User: The target is a DUF721 domain-containing protein from Burkholderiales, possibly one domain of it: MSEGLARLGWLLQESNRRLALVSPCLPGALKRFVQAGTLDEDGWTLLASNAAVAAKLRQLHPRLEQMLVEAGLQPSRVRIKVLSPRA

The starting binder is a nanobody: QVQLQESGGGLVQAGGSLRLSCAASGRTSSILVVGWFRQAPGKEREFVAAVLWHVDGTYYADSVKGRFTISRDNAKNTVFLQMNSLKPEDTAVYYCAGITGVTSPNVLDNWGYWGKGTQVTVSS

Structure prediction before any mutation:
């Protein structure tokens, strides 16, 4: 398996795992508007469909990071970004 | 459902360039990743490059780094593979593929949508 494909695979699995771990603290109505994003050595990006969803996620931000710390996941930093408009 | 269609293949001399396109249609907002694979006669299909659909991120096989560039234009629902400094060993059928869900720990199992392929032939 090429190194690039292995890195992609790791990113998809770890990002999906992090979303699953934090999902219980998300209000159910929000879950369909949240996606897992990038994971790098500086942190994990959580994507919001719009600014209102992002604002809700920012209210939860300390709890989101704490859940990752409690699970032993590093890096545990969470970045919240709004999905770009369709280009 | 997602449909993928490649274009841009052809015959080129070694050292030359080609640009492949992969047009996506259907439920394109569900796409997570679009990538390129290639298969030469008698060989296993191999990964070439991938780009994340909604965020920045590109991935390359070592054999193409520095020569190939993957990019996307989401307004056109299209992914491009710019292939420069082509070598005879790049000769293959190139397939566009997509991931819409992560359902297996094996990344190869998650490529759920495939194009028909486009032939690239690099002559010496």

Where do they meet?

Model: Mainly along the target's N-terminal helix, where Leu5, Leu8 and Leu12 meet binder Val33, Phe47, Tyr59 and the CDR3 loop. The binder's CDR2 also reaches target Thr38, on a strand, and Leu83. Numbering is sequential along each chain, without an antibody scheme. Every structure, gain, loss and tie here is computed rather than measured.

User: Compare V33W+N106F+N110L with the starting parent sequence: which binds more tightly?

Model: The parent, by a wide predicted margin. Binder Val33, in CDR1, rests against target Leu8 and Leu12, while binder Asn106 and Asn110 make little or no contact. The variant cannot be placed reliably. Tryptophan may crowd the helix, but its effect is not isolated.

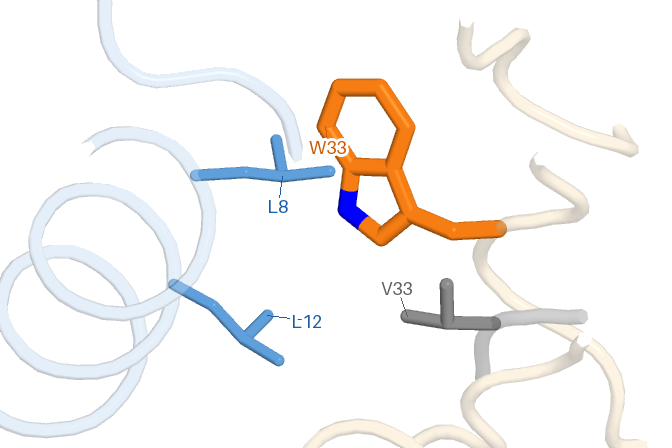
V33W is shown by target Leu8 and Leu12, with the old side chain gray, the new one orange and target residues blue. These views use one predicted model apiece and draw its polar contacts as dashes; the text counts only contacts that most of the models share.

User: Is D56G+Y59F+S104G bad news for binding?

Model: No, the prediction is neutral. In CDR2, Phe59 keeps tyrosine's ring and its contacts with target Arg7 and Leu8, trading Gly4 for Leu11, so the hydroxyl seems dispensable. Binder Gly56 loses a faint contact with target Thr38, and the binder's Gly104 backbone hydrogen-bonds to target Gln13.

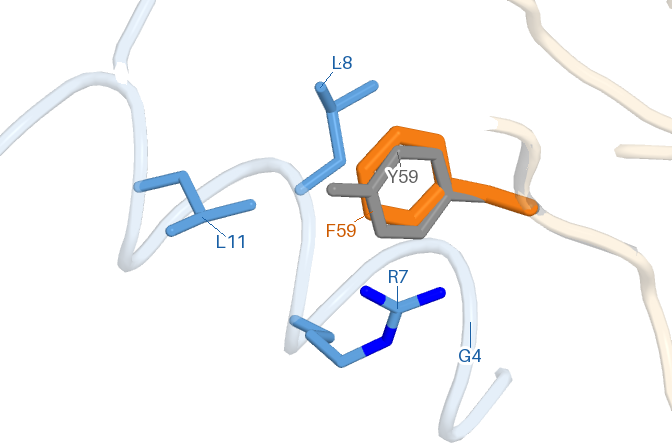
Y59F is shown by target Gly4, Arg7, Leu8 and Leu11, with the old binder laid onto the new pose.

User: After V102Y+P105R+V107K, does the binder attach better?

Model: No, it is predicted to attach less well. In CDR3, Tyr102 leaves target Leu12 for Leu19 and Ala36, and Arg105 finds no stable partner. Lys107 loses valine's contacts with target Met1, Leu5 and Gly9, and binder Leu108 also releases that leucine. Long, charged side chains may suit this nonpolar patch poorly.

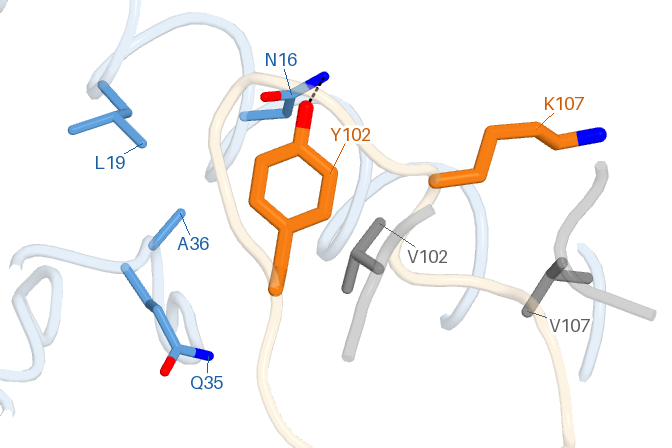
V102Y and V107K are shown with target Asn16, Leu19, Gln35 and Ala36, the old binder laid onto the new pose.

User: Is A50L+V55I an improvement?

Model: No, a large predicted regression, with no dependable binding geometry. In the parent's CDR2, Ala50 grazes target Leu8 and Val55 lies against target Thr38. Extra bulk may not fit, though either substitution could be responsible.

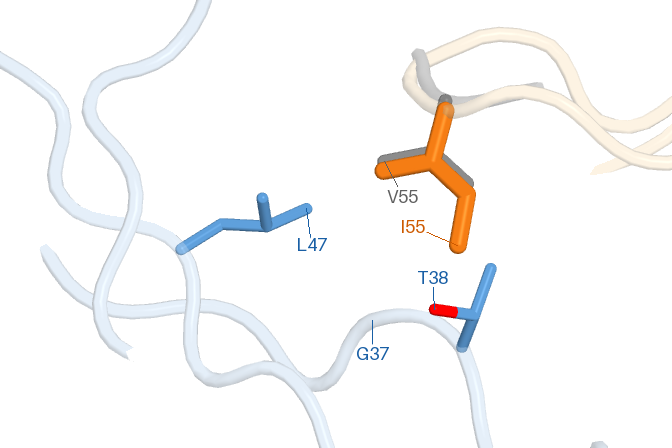
V55I is shown by target Gly37, Thr38 and Leu47, with the variant laid onto the earlier pose.

User: Which binds more tightly, S29Y+Y59Q or the parent sequence?

Model: The parent, as modelled. Binder Tyr29 reaches target Pro85, where serine had no steady contact. Binder Gln59 keeps target Gly4 and Arg7 but loses Leu8, suggesting that an amide replaces the ring poorly.

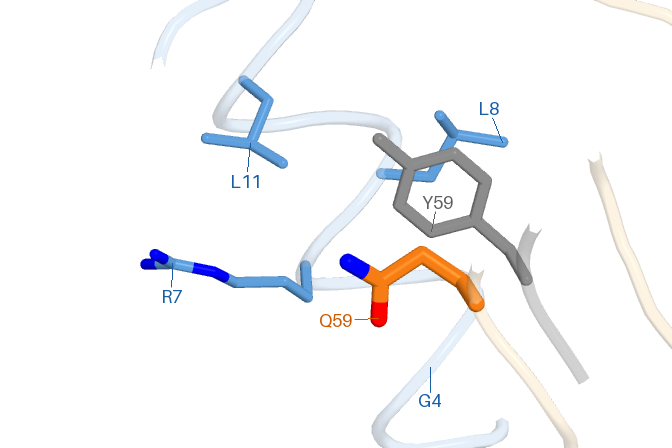
Y59Q is shown by target Gly4, Arg7, Leu8 and Leu11.

User: Is Y59D+N110D bad news?

Model: Yes, predicted binding suffers greatly, and no convincing complex emerges. Binder Asn110 has no stable target contact to lose, so the likelier cause is a short, charged aspartate replacing the ring against target Leu8.

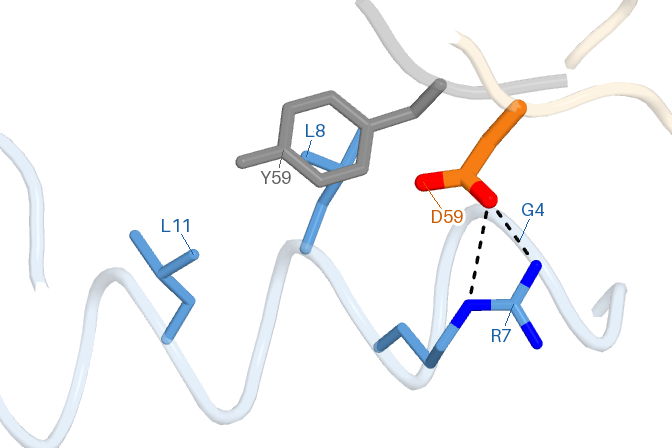
Y59D is shown by target Gly4, Arg7, Leu8 and Leu11.

User: Does the binder attach better after P105S+V107T?

Model: No, it is expected to attach about as before. Binder Ser105 skims target Gln13, as proline does. Binder Thr107, shaped like valine, keeps target Leu5 and Gly9 but loses Met1, while binder Trp111 gains contact with target Leu5. A small polar group seems tolerable here.

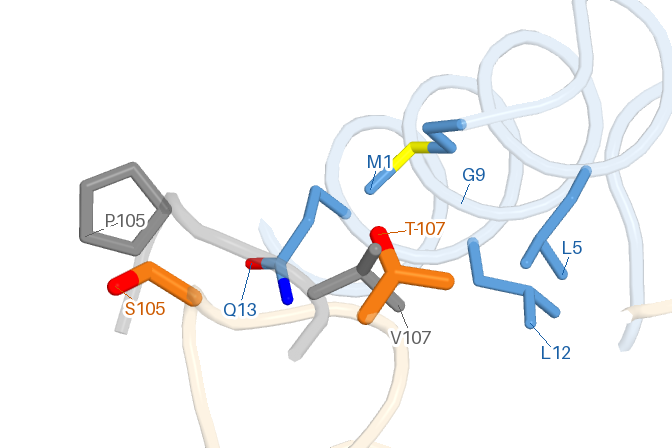
V107T and P105S are shown by target Met1, Leu5, Gly9, Leu12 and Gln13.

User: Does V55L+Y59F+N106Q improve binding?

Model: No, computed binding is neither better nor worse. Binder Leu55 extends beyond target Thr38 to Gly37, Thr45 and Lys81, and binder Phe59 preserves the ring's contacts. In CDR3, Gln106 and Pro105 settle onto the target helix as Val107 leaves it, so gains and losses may cancel.

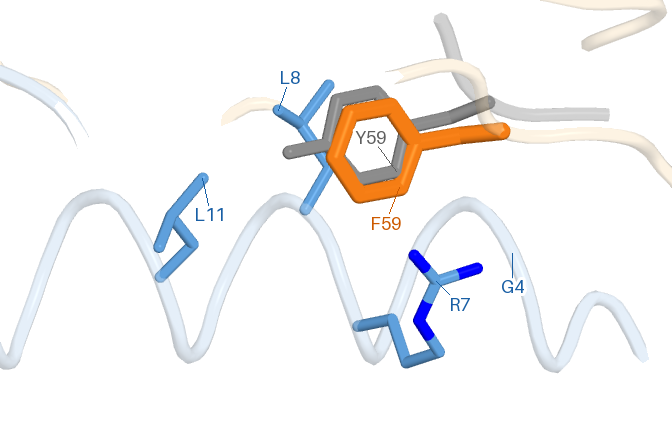
Y59F is shown by target Gly4, Arg7, Leu8 and Leu11.

User: Compare Y59Q+P105L with the parent sequence: which binds more tightly?

Model: The parent is predicted to. Binder Gln59 still meets target Gly4, Arg7 and Leu8, and binder Leu105 engages target Gln13 more fully than proline. The contacts do not explain the loss.

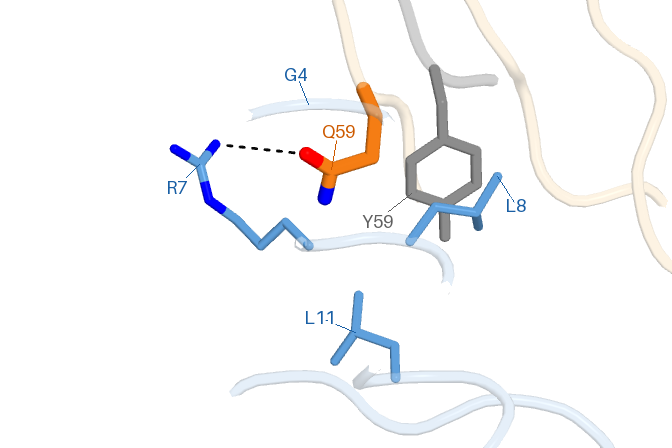
Y59Q is shown by target Gly4, Arg7, Leu8 and Leu11.

User: Is L52F+D56W+L108F bad news for binding?

Model: Yes, modelled binding suffers. Binder Phe52 firms up faint contacts with target Leu8 and Thr38 and adds Leu12, while binder Trp56, like aspartate, only brushes that threonine. Binder Phe108 loses leucine's contact with target Leu5, which may outweigh those gains.

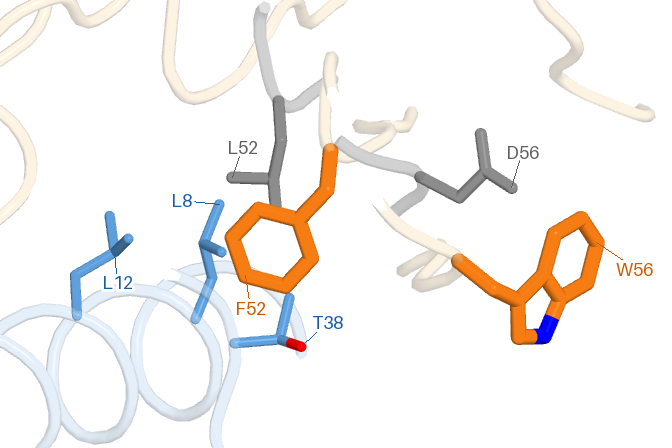
L52F and D56W are shown by target Leu8, Leu12 and Thr38.

User: After V102N+V107I, is attachment better?

Model: No, it is predicted to be about as before. Binder Asn102 stays against target Leu12 and hydrogen-bonds to its backbone, with another backbone hydrogen bond involving target Asn16. Binder Ile107 covers the same patch as valine. The starting design remains the parent sequence.

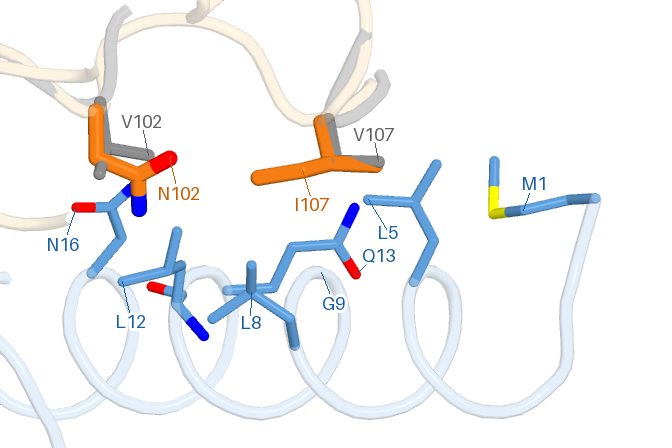
V107I and V102N are shown by target residues including Leu5, Leu12 and Asn16, with the old binder laid onto the new pose.

User: Is Y59L+P105N an improvement?

Model: No, a predicted regression, and the variant's placement is uncertain. Binder Pro105 only grazes target Gln13, whereas binder Tyr59 lies along the helix. Hydrophobicity without a flat ring may be insufficient, though losing proline could also loosen CDR3.

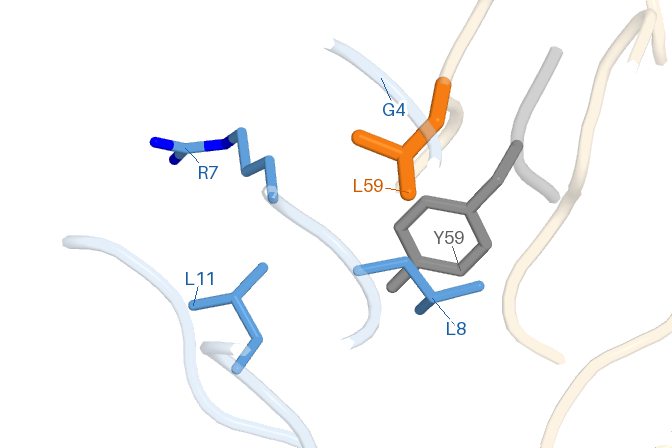
Y59L is shown by target Gly4, Arg7, Leu8 and Leu11.

User: Which binds more tightly, D56N+Y59S or the parent sequence?

Model: The parent, by prediction. The variant has no trustworthy pose to inspect. Binder Asp56 makes little contact to begin with, while serine is probably too small to span target Gly4, Arg7 and Leu8 as tyrosine does.

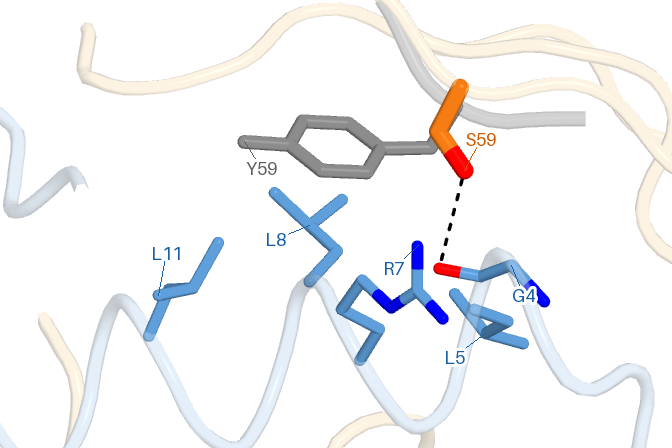
Y59S is shown by target Gly4, Leu5, Arg7, Leu8 and Leu11.

User: Is S29F+V107I bad news?

Model: No, good news: predicted binding rises. Unlike serine, binder Phe29 lies against target Ser49 and Leu83 and makes a backbone hydrogen bond to Gln35. Binder Ile107 keeps valine's contacts, and binder Leu52 picks up target Leu11. A new CDR1 foothold away from the helix is a plausible reason, although neither substitution is tested alone. Both enter the parent sequence.

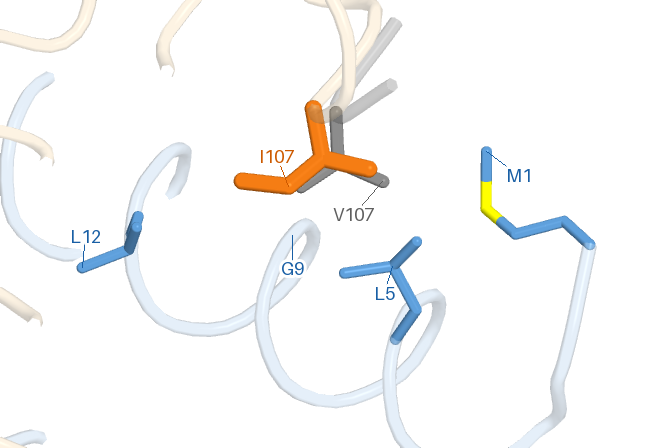
V107I is shown by target Met1, Leu5, Gly9 and Leu12.

User: Does the binder attach better after S30D+L52M+I107V?

Model: Yes, it is predicted to attach better. Binder Asp30 still skims target Gln35, binder Met52 still meets target Leu11, and the restored Val107 covers target Met1, Leu5 and Gly9. These unchanged contacts leave the gain unexplained. All three substitutions carry forward.

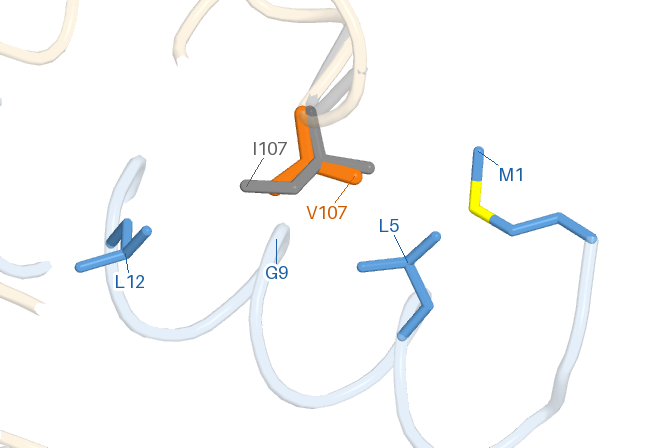
I107V is shown by target Met1, Leu5, Gly9 and Leu12.

User: Does V55E+G101Q represent an improvement?

Model: Yes, a predicted improvement. Binder Glu55 keeps valine's contacts with target Thr38 and Leu47, adds Gly37 and Thr45, and hydrogen-bonds to the backbone and side chain of target Thr38. Glutamate's nonpolar stem and hydrogen-bonding tip plausibly suit these strands. Binder position 101 makes no stable contact before or after, but could act indirectly. This variant becomes the parent sequence.

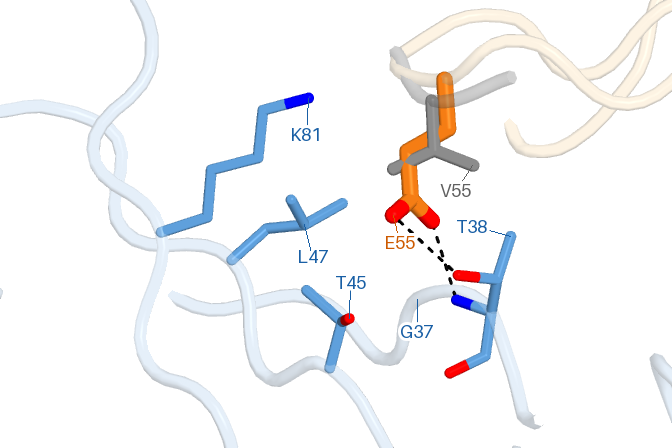
V55E is shown by target Gly37, Thr38, Thr45, Leu47 and Lys81.

User: Compare D30G+Y59N+V102A with that parent: which binds more tightly?

Model: The parent, by a large computed margin. Binder Asn59 retains only target Gly4, binder Ala102 keeps target Leu12 but loses Gln13 and Asn16, and binder Trp111 leaves target Leu8. Binder Gly30 still grazes target Gln35. This step probably uncovers too much of the helix.

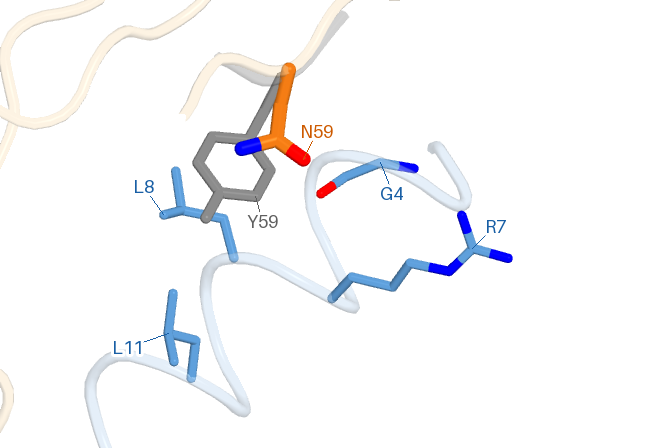
Y59N is shown by target Gly4, Arg7, Leu8 and Leu11.

User: Which design is best overall?

Model: The one carrying S29F+S30D+L52M+V55E+G101Q, predicted to bind far better than the start, with a confidently modelled interface: QVQLQESGGGLVQAGGSLRLSCAASGRTFDILVVGWFRQAPGKEREFVAAVMWHEDGTYYADSVKGRFTISRDNAKNTVFLQMNSLKPEDTAVYYCAGITQVTSPNVLDNWGYWGKGTQVTVSS

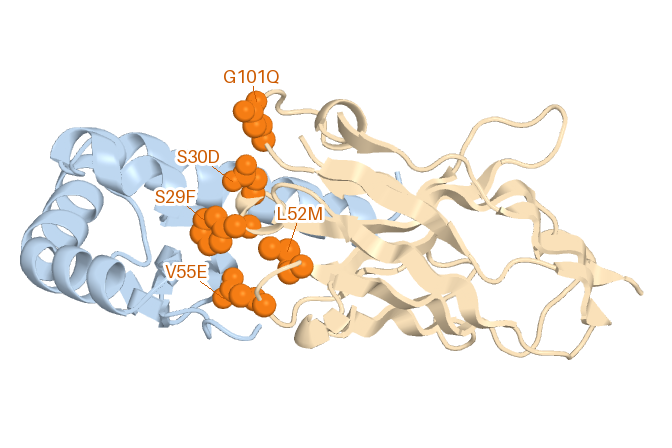
The final complex is shown with the target pale blue, the binder pale orange and side chains that differ from the start as orange spheres.

User: What does this target want from a binder?

Model: The predictions favor nonpolar cover for its helix leucines, supplied by binder Val33, Phe47, Met52, Val102, Val107, Leu108 and Trp111. They also favor an aromatic ring at binder position 59: variants with phenylalanine hold level, while every variant without a ring falls behind. Beside the helix, they favor binder Phe29 near target Gln35 and Leu83, and binder Glu55 hydrogen-bonding to target Thr38.

On the binder, Asn102 and either Thr107 or Ile107 appear tolerated. The predictions discourage extra bulk at 33 or 50, lysine at 107 and phenylalanine at 108. Every step combines substitutions, so these preferences for single positions remain inferences.